Ranked variants of a nanobody against a DUF2591 domain-containing protein

The target was a DUF2591 domain-containing protein from Pseudomonadota.

Target sequence: MAYQLHIERDPSISLDEWRAAILGQASLKEDEHPVTSVNPVTGERISIPGRPGDVAVLVDGEWIKAFSWNQGRASFNAPRNLSAVDPTMAAAMQLAVALSAVIRGDEGEVYPLAG

Starting nanobody, numbered sequentially along the chain: QVQLVETGGGLVQPGGSLRLSCTASGFTFDDYYMRWVRQAPGKGLEWLSGIFPNSGHATYADSVKGRFTISRDNAKNTLYLQMNSLQPDDTAVYFCAAIEVGGSFYYSGLGAMKYWGQGTQVTVSS

Backbone model:
Amino acid sequence: MAYQLHIERDPSISLDEWRAAILGQASLKEDEHPVTSVNPVTGERISIPGRPGDVAVLVDGEWIKAFSWNQGRASFNAPRNLSAVDPTMAAAMQLAVALSAVIRGDEGEVYPLAG
Amino acid sequence: QVQLVETGGGLVQPGGSLRLSCTASGFTFDDYYMRWVRQAPGKGLEWLSGIFPNSGHATYADSVKGRFTISRDNAKNTLYLQMNSLQPDDTAVYFCAAIEVGGSFYYSGLGAMKYWGQGTQVTVSS
């Protein structure tokens, strides 16, 4: 698991609010399909079930699962580029604005919603 | 073998400055969010600052904002912390730490690689 960023708010973000924000963005869709992982040493395939509120981002014509919702906040892996050039970061910024939320990292730091 | 080696600690008078360095080896430095964390005597770990590999996007704890500056030189695999206006409360062991960034949500079954240095002592005293 990489360093994570979180879209969070007080009061917490309900699943209904999260889903409504996703519907407002053409580059996002709910994606509750299982995630398949492969052990690179043994070749063993492991299926991790999808959860309510899992979201994919459209990147170069492909849907890439990027966000999860759990217990009132959304989470995603921090990209290398924390600007709107990165499609996942751009989506996170737009979602945070739509939800009146902040983007906070695992260390507790807050990230700007523009740039 | 992964190593993070902090240098630049020492004794400094209040109001003084120090520059810490952290030299990394054994992993792809450009894939890692780098951070400085300190531990004062008898206290827990306090995150101070972090910096992302691209564009050097940096964040700071309120306790050090305006006084400390984090930077990185990816060509030299080195992380820096410039510390100005040091006060006795800044006395601590300072650690360099790394955690991998990137990857898709589909990669969630694999743990992020986290690395820590051994630390360097900073003492601010008359």

All structures and binding outcomes described here were computed, and none was measured.

1. Benchmarked against the starting design, the Ala112Gly variant ranked about equally for predicted binding. In CDR3, Ala112 had rested against target Met1 and Ala2, whereas glycine formed a main-chain hydrogen bond with Met1. The methyl group appeared dispensable, and the starting design remained the incumbent.

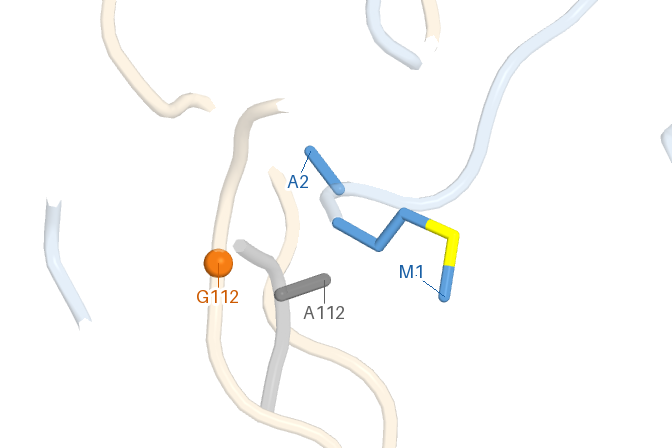
Ala112Gly beside target Met1 and Ala2, with the old side chain in gray, the new residue in orange and target residues in blue. Dashes in these pictures mark polar contacts in a single prediction; the text follows the consensus of the predictions, so the two can differ.

2. After Tyr33Ala, the predicted affinity was far lower, and the mutation was dropped. This CDR1 tyrosine had lain against target Tyr3. The variant could not be placed reliably on the target, so the loss of aromatic packing was only an inferred cause.

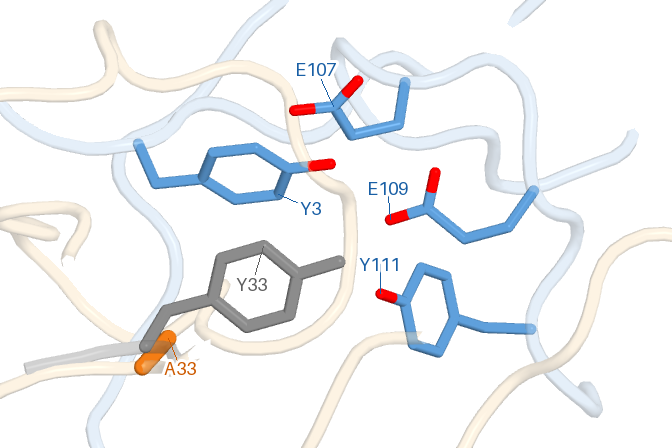
Tyr33Ala, overlaid on the earlier design's pose, with target Tyr3, Glu107, Glu109 and Tyr111.

3. Following Asn54Gly, the target was expected to be bound better, and the variant became the incumbent. In CDR2, asparagine had packed against target Arg80 and Asn81, while glycine made a hydrogen bond between its backbone and that of Arg80. Removing the side chain may have let the two loops fit together more closely.

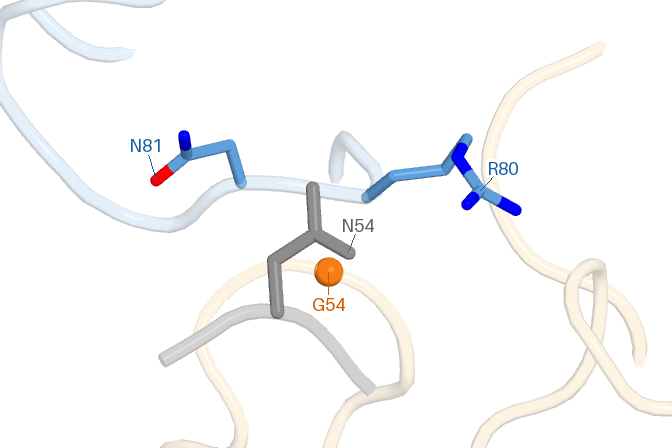
Asn54Gly beside target Arg80 and Asn81.

4. Against the incumbent, Phe52Val/Phe105Trp ranked far lower for predicted binding and was rejected. Phe52 in CDR2 had occupied a largely hydrophobic patch formed by target Tyr3, Ala78, Leu82 and Tyr111. Phe105 in CDR3 had covered target Asp54 and the strand from Lys65 to Ser68. No dependable model of the complex emerged, and the effects of shrinking one side chain and enlarging the other could not be separated.

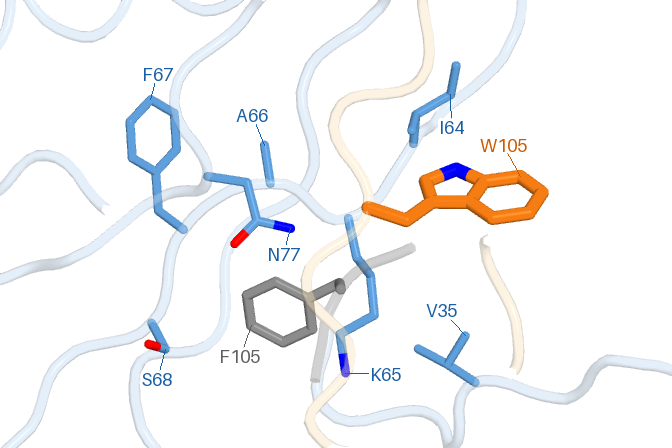
Phe105Trp with target Val35, Ile64 to Ser68, and Asn77.

5. After His57Tyr/Tyr106Arg, the computed affinity was higher, and both mutations were carried forward. Tyr57 in CDR2 kept the histidine's contacts with target Leu82, Tyr111 and Pro112, offering that nonpolar surface a larger ring. In CDR3, Tyr106 had only grazed target Ser37, whereas arginine formed a salt bridge with target Asp54 and a hydrogen bond to the Pro49 backbone. It also lay against target Arg51 despite their like charges. Nearby, binder Val101 gained contact with target Pro79, and binder Tyr107 with target Ser37 and Pro40. The new charge pair was a plausible contributor, but neither mutation was tested alone.

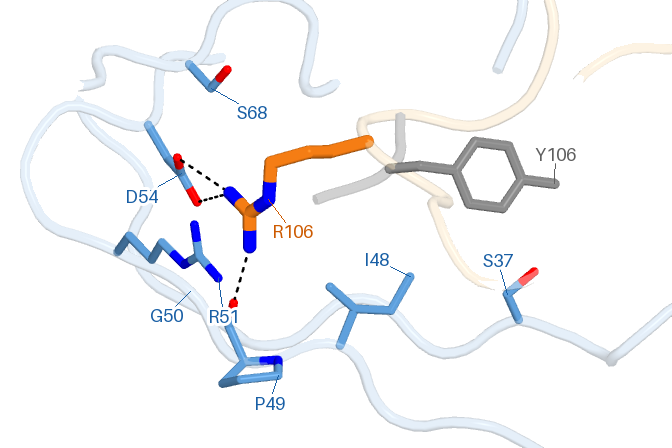
Tyr106Arg among target Ser37, Pro49, Arg51 and Asp54.

6. Following Ala112Gly on this new background, the target was predicted to be bound about as well as by the incumbent, which was retained. The alanine's packing against target Met1 dwindled to a marginal contact, and binder Gly54 lost its backbone hydrogen bond with target Arg80. Position 112 again seemed to contribute little.

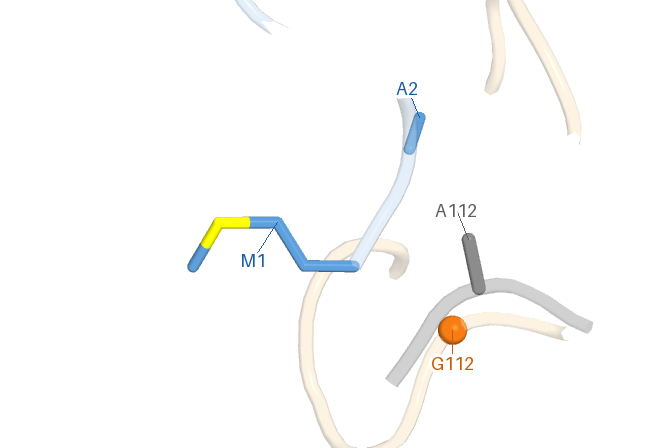
Ala112Gly next to target Met1 and Ala2.

7. Compared with the incumbent, Phe105Ile/Ala112Gly ranked lower for modelled binding and was set aside. Isoleucine still met target Lys65 and Ala66 and reached Phe76, but gave up Asp54, Phe67 and Ser68. Gly112 bonded to the backbone of target Met1. Binder Arg106 lost its hydrogen bond to target Pro49, and binder Tyr107 its contact with target Ile46. Because Ala112Gly alone had been neutral, isoleucine was the likelier cause, perhaps because its β-branched shape fitted the strand poorly.

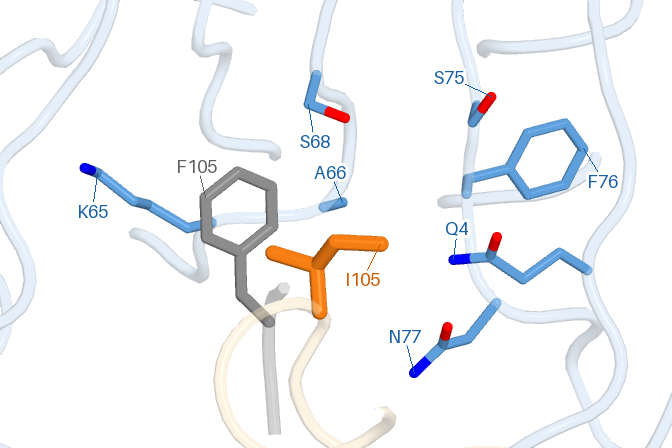
Phe105Ile with target Lys65, Ala66, Ser68 and Phe76.

8. After Ser55Asn, the predicted affinity was higher, and the variant became the incumbent. The CDR2 serine had only brushed target Arg80, Asn81 and Leu82. Asparagine packed against Asn81 and Leu82, and hydrogen-bonded through its backbone to Asn81 and through its side chain to the Leu82 backbone. The longer reach of the amide apparently outweighed losses elsewhere, including the salt bridge from binder Asp30 to target Arg80 and the contact of binder Phe52 with target Tyr3.

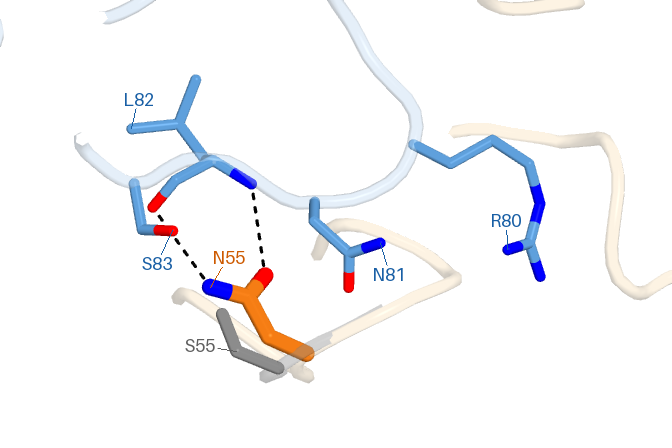
Ser55Asn alongside target Arg80, Asn81, Leu82 and Ser83.

9. Following Gly54Gln/Gly102Leu, the target was expected to be bound far worse, and the incumbent stood. Both glycines had made main-chain hydrogen bonds, Gly54 with target Arg80 and Gly102, in CDR3, with target Asn77 and Ala78. Added side chains may have obstructed this close approach, but the variant's placement was uncertain and neither mutation could be blamed individually.

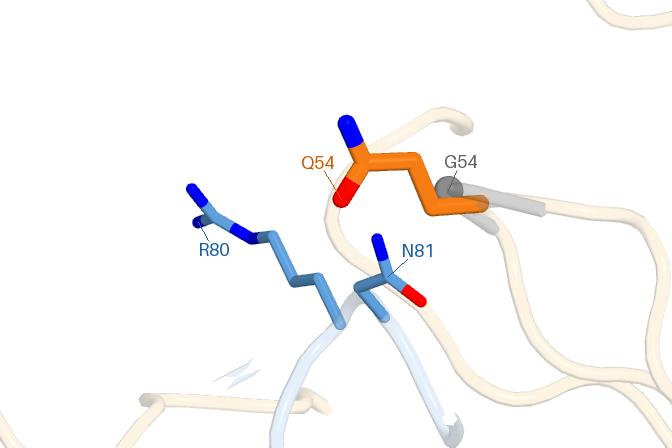
Gly54Gln beside target Arg80 and Asn81.

10. Benchmarked against the incumbent, Phe105Met ranked about equally for predicted binding, and phenylalanine was kept. Of the ring's target partners, methionine retained only Lys65. Binder Arg106 lost its salt bridge with target Asp54, while binder Asp30 regained its own with target Arg80. An aromatic ring thus seemed unnecessary here, and a flexible, unbranched chain may have adapted where isoleucine could not.

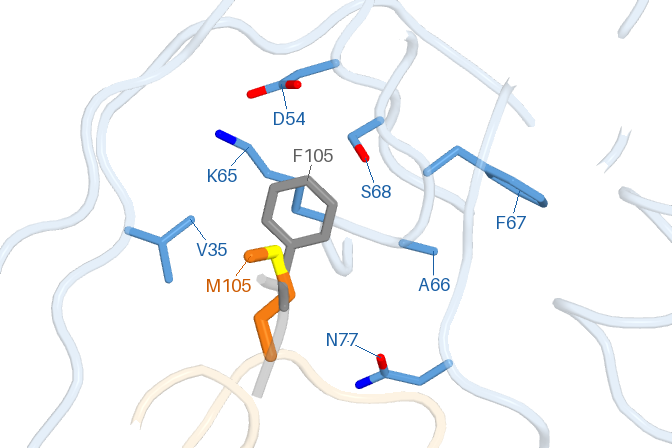
Phe105Met with target Asp54 and Lys65 to Ser68.

11. After Leu110Asp, the modelled affinity was essentially unchanged, and the mutation was not adopted. Leu110 in CDR3 had leaned on target Asn39, whereas aspartate found no consistent partner. Tolerance of so different a side chain suggested a peripheral position.

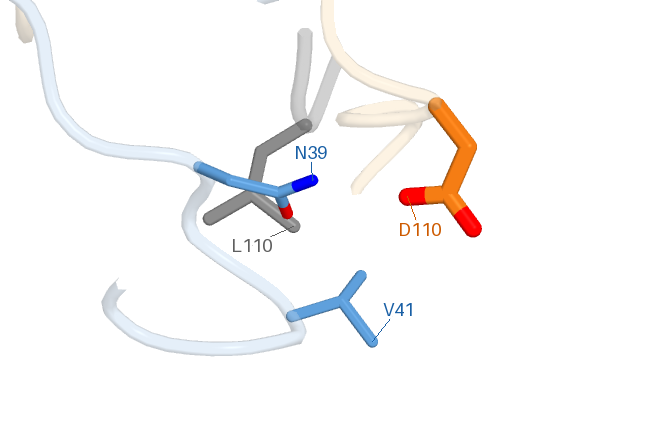
Leu110Asp near target Asn39 and Val41, with the old binder overlaid on the new pose.

12. Following Tyr33Arg, the target was predicted to be bound worse than by the incumbent, so tyrosine stayed. Arginine preserved the contact with target Tyr3 and added salt bridges to Glu107 and Glu109, while binder Trp47 gained a hydrogen bond to target Glu107. These apparent gains did not explain the decline. Possibly the charge pairs failed to repay the cost of desolvation and the loss of the ring.

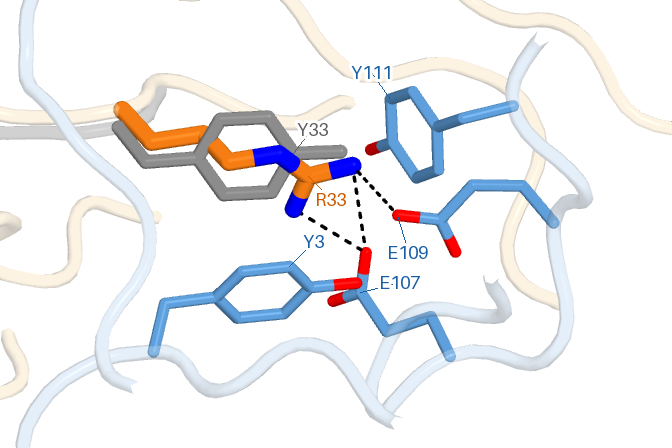
Tyr33Arg among target Tyr3, Glu107, Glu109 and Tyr111.

13. Set against the incumbent, Phe52Met ranked far lower for computed binding and was discarded. Methionine touched target Ala78, Leu82 and Tyr111, as phenylalanine had, and also Tyr3. Binder Tyr33 and Trp47 gained hydrogen bonds to target Glu107. The contacts alone therefore gave no reason for the large drop, although a rigid, flat ring may have filled this patch better than a slender chain.

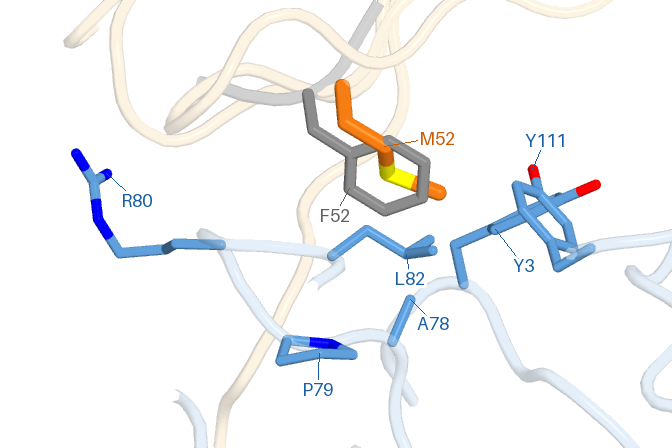
Phe52Met with target Tyr3, Ala78, Leu82 and Tyr111.

14. After Asn55Ser/Ser104His, the predicted affinity was lower, and neither mutation was kept. Ser55 maintained the main-chain hydrogen bond to target Asn81 but lost the asparagine's packing and its bond to Leu82. In CDR3, His104 bonded through its backbone to target Asn77 just as serine had, although neighbouring Gly103 no longer did. Round 8 implicated the return to serine at position 55, while the histidine's own effect remained unresolved.

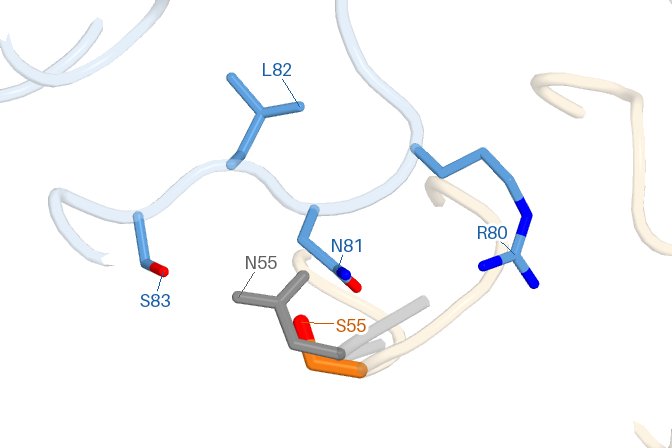
Asn55Ser alongside target Arg80 to Ser83.

15. Following Ile99Pro, the target was expected to be bound far worse, and the incumbent was retained. Ile99 in CDR3 had packed against target Tyr3, whose backbone paired with that of binder Glu100. The prediction gave no trustworthy binding mode, but proline, with its constrained backbone and missing amide hydrogen, may have distorted this segment.

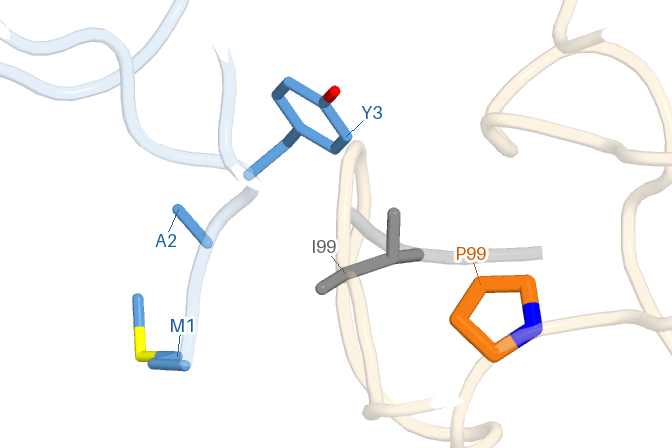
Ile99Pro near target Met1, Ala2 and Tyr3.

The best design overall was that of round 8, Asn54Gly/Ser55Asn/His57Tyr/Tyr106Arg. It ranked far above the start for predicted binding, and its interface was modelled with confidence.

Final sequence: QVQLVETGGGLVQPGGSLRLSCTASGFTFDDYYMRWVRQAPGKGLEWLSGIFPGNGYATYADSVKGRFTISRDNAKNTLYLQMNSLQPDDTAVYFCAAIEVGGSFRYSGLGAMKYWGQGTQVTVSS

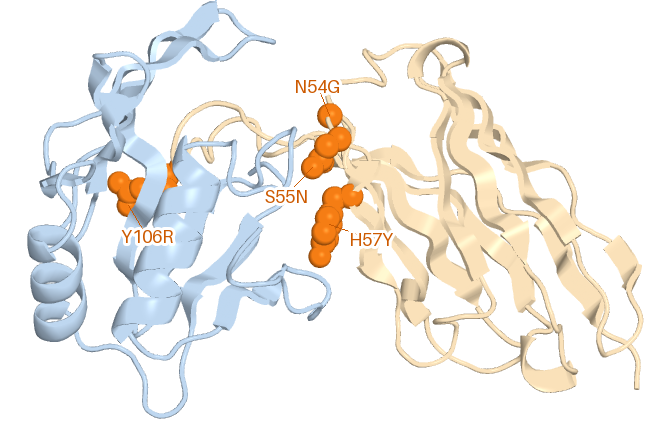
The final complex, with the target in pale blue, the binder in pale orange and the side chains that differ from the start as orange spheres.

Taken together, the predictions favored a binder with aromatic and hydrophobic side chains facing target Tyr3, Ala78, Leu82 and Tyr111. Binder Tyr33, Phe52 and Ile99 were each preferred to every replacement tried. Along the target stretch from Asn77 to Leu82, the models favored close backbone hydrogen bonding, with glycine at binder position 54, probably glycine at 102, and asparagine at 55. Binder Tyr57 and Arg106 were favored as a pair, placing a ring by target Pro112 and a positive charge by target Asp54. Binder position 105 accepted phenylalanine or methionine, while 110 and 112 tolerated the changes tried. The predictions argued against alanine or arginine at 33, loss of the ring at 52, proline at 99, bulky residues at 54 and 102 together, and probably isoleucine at 105.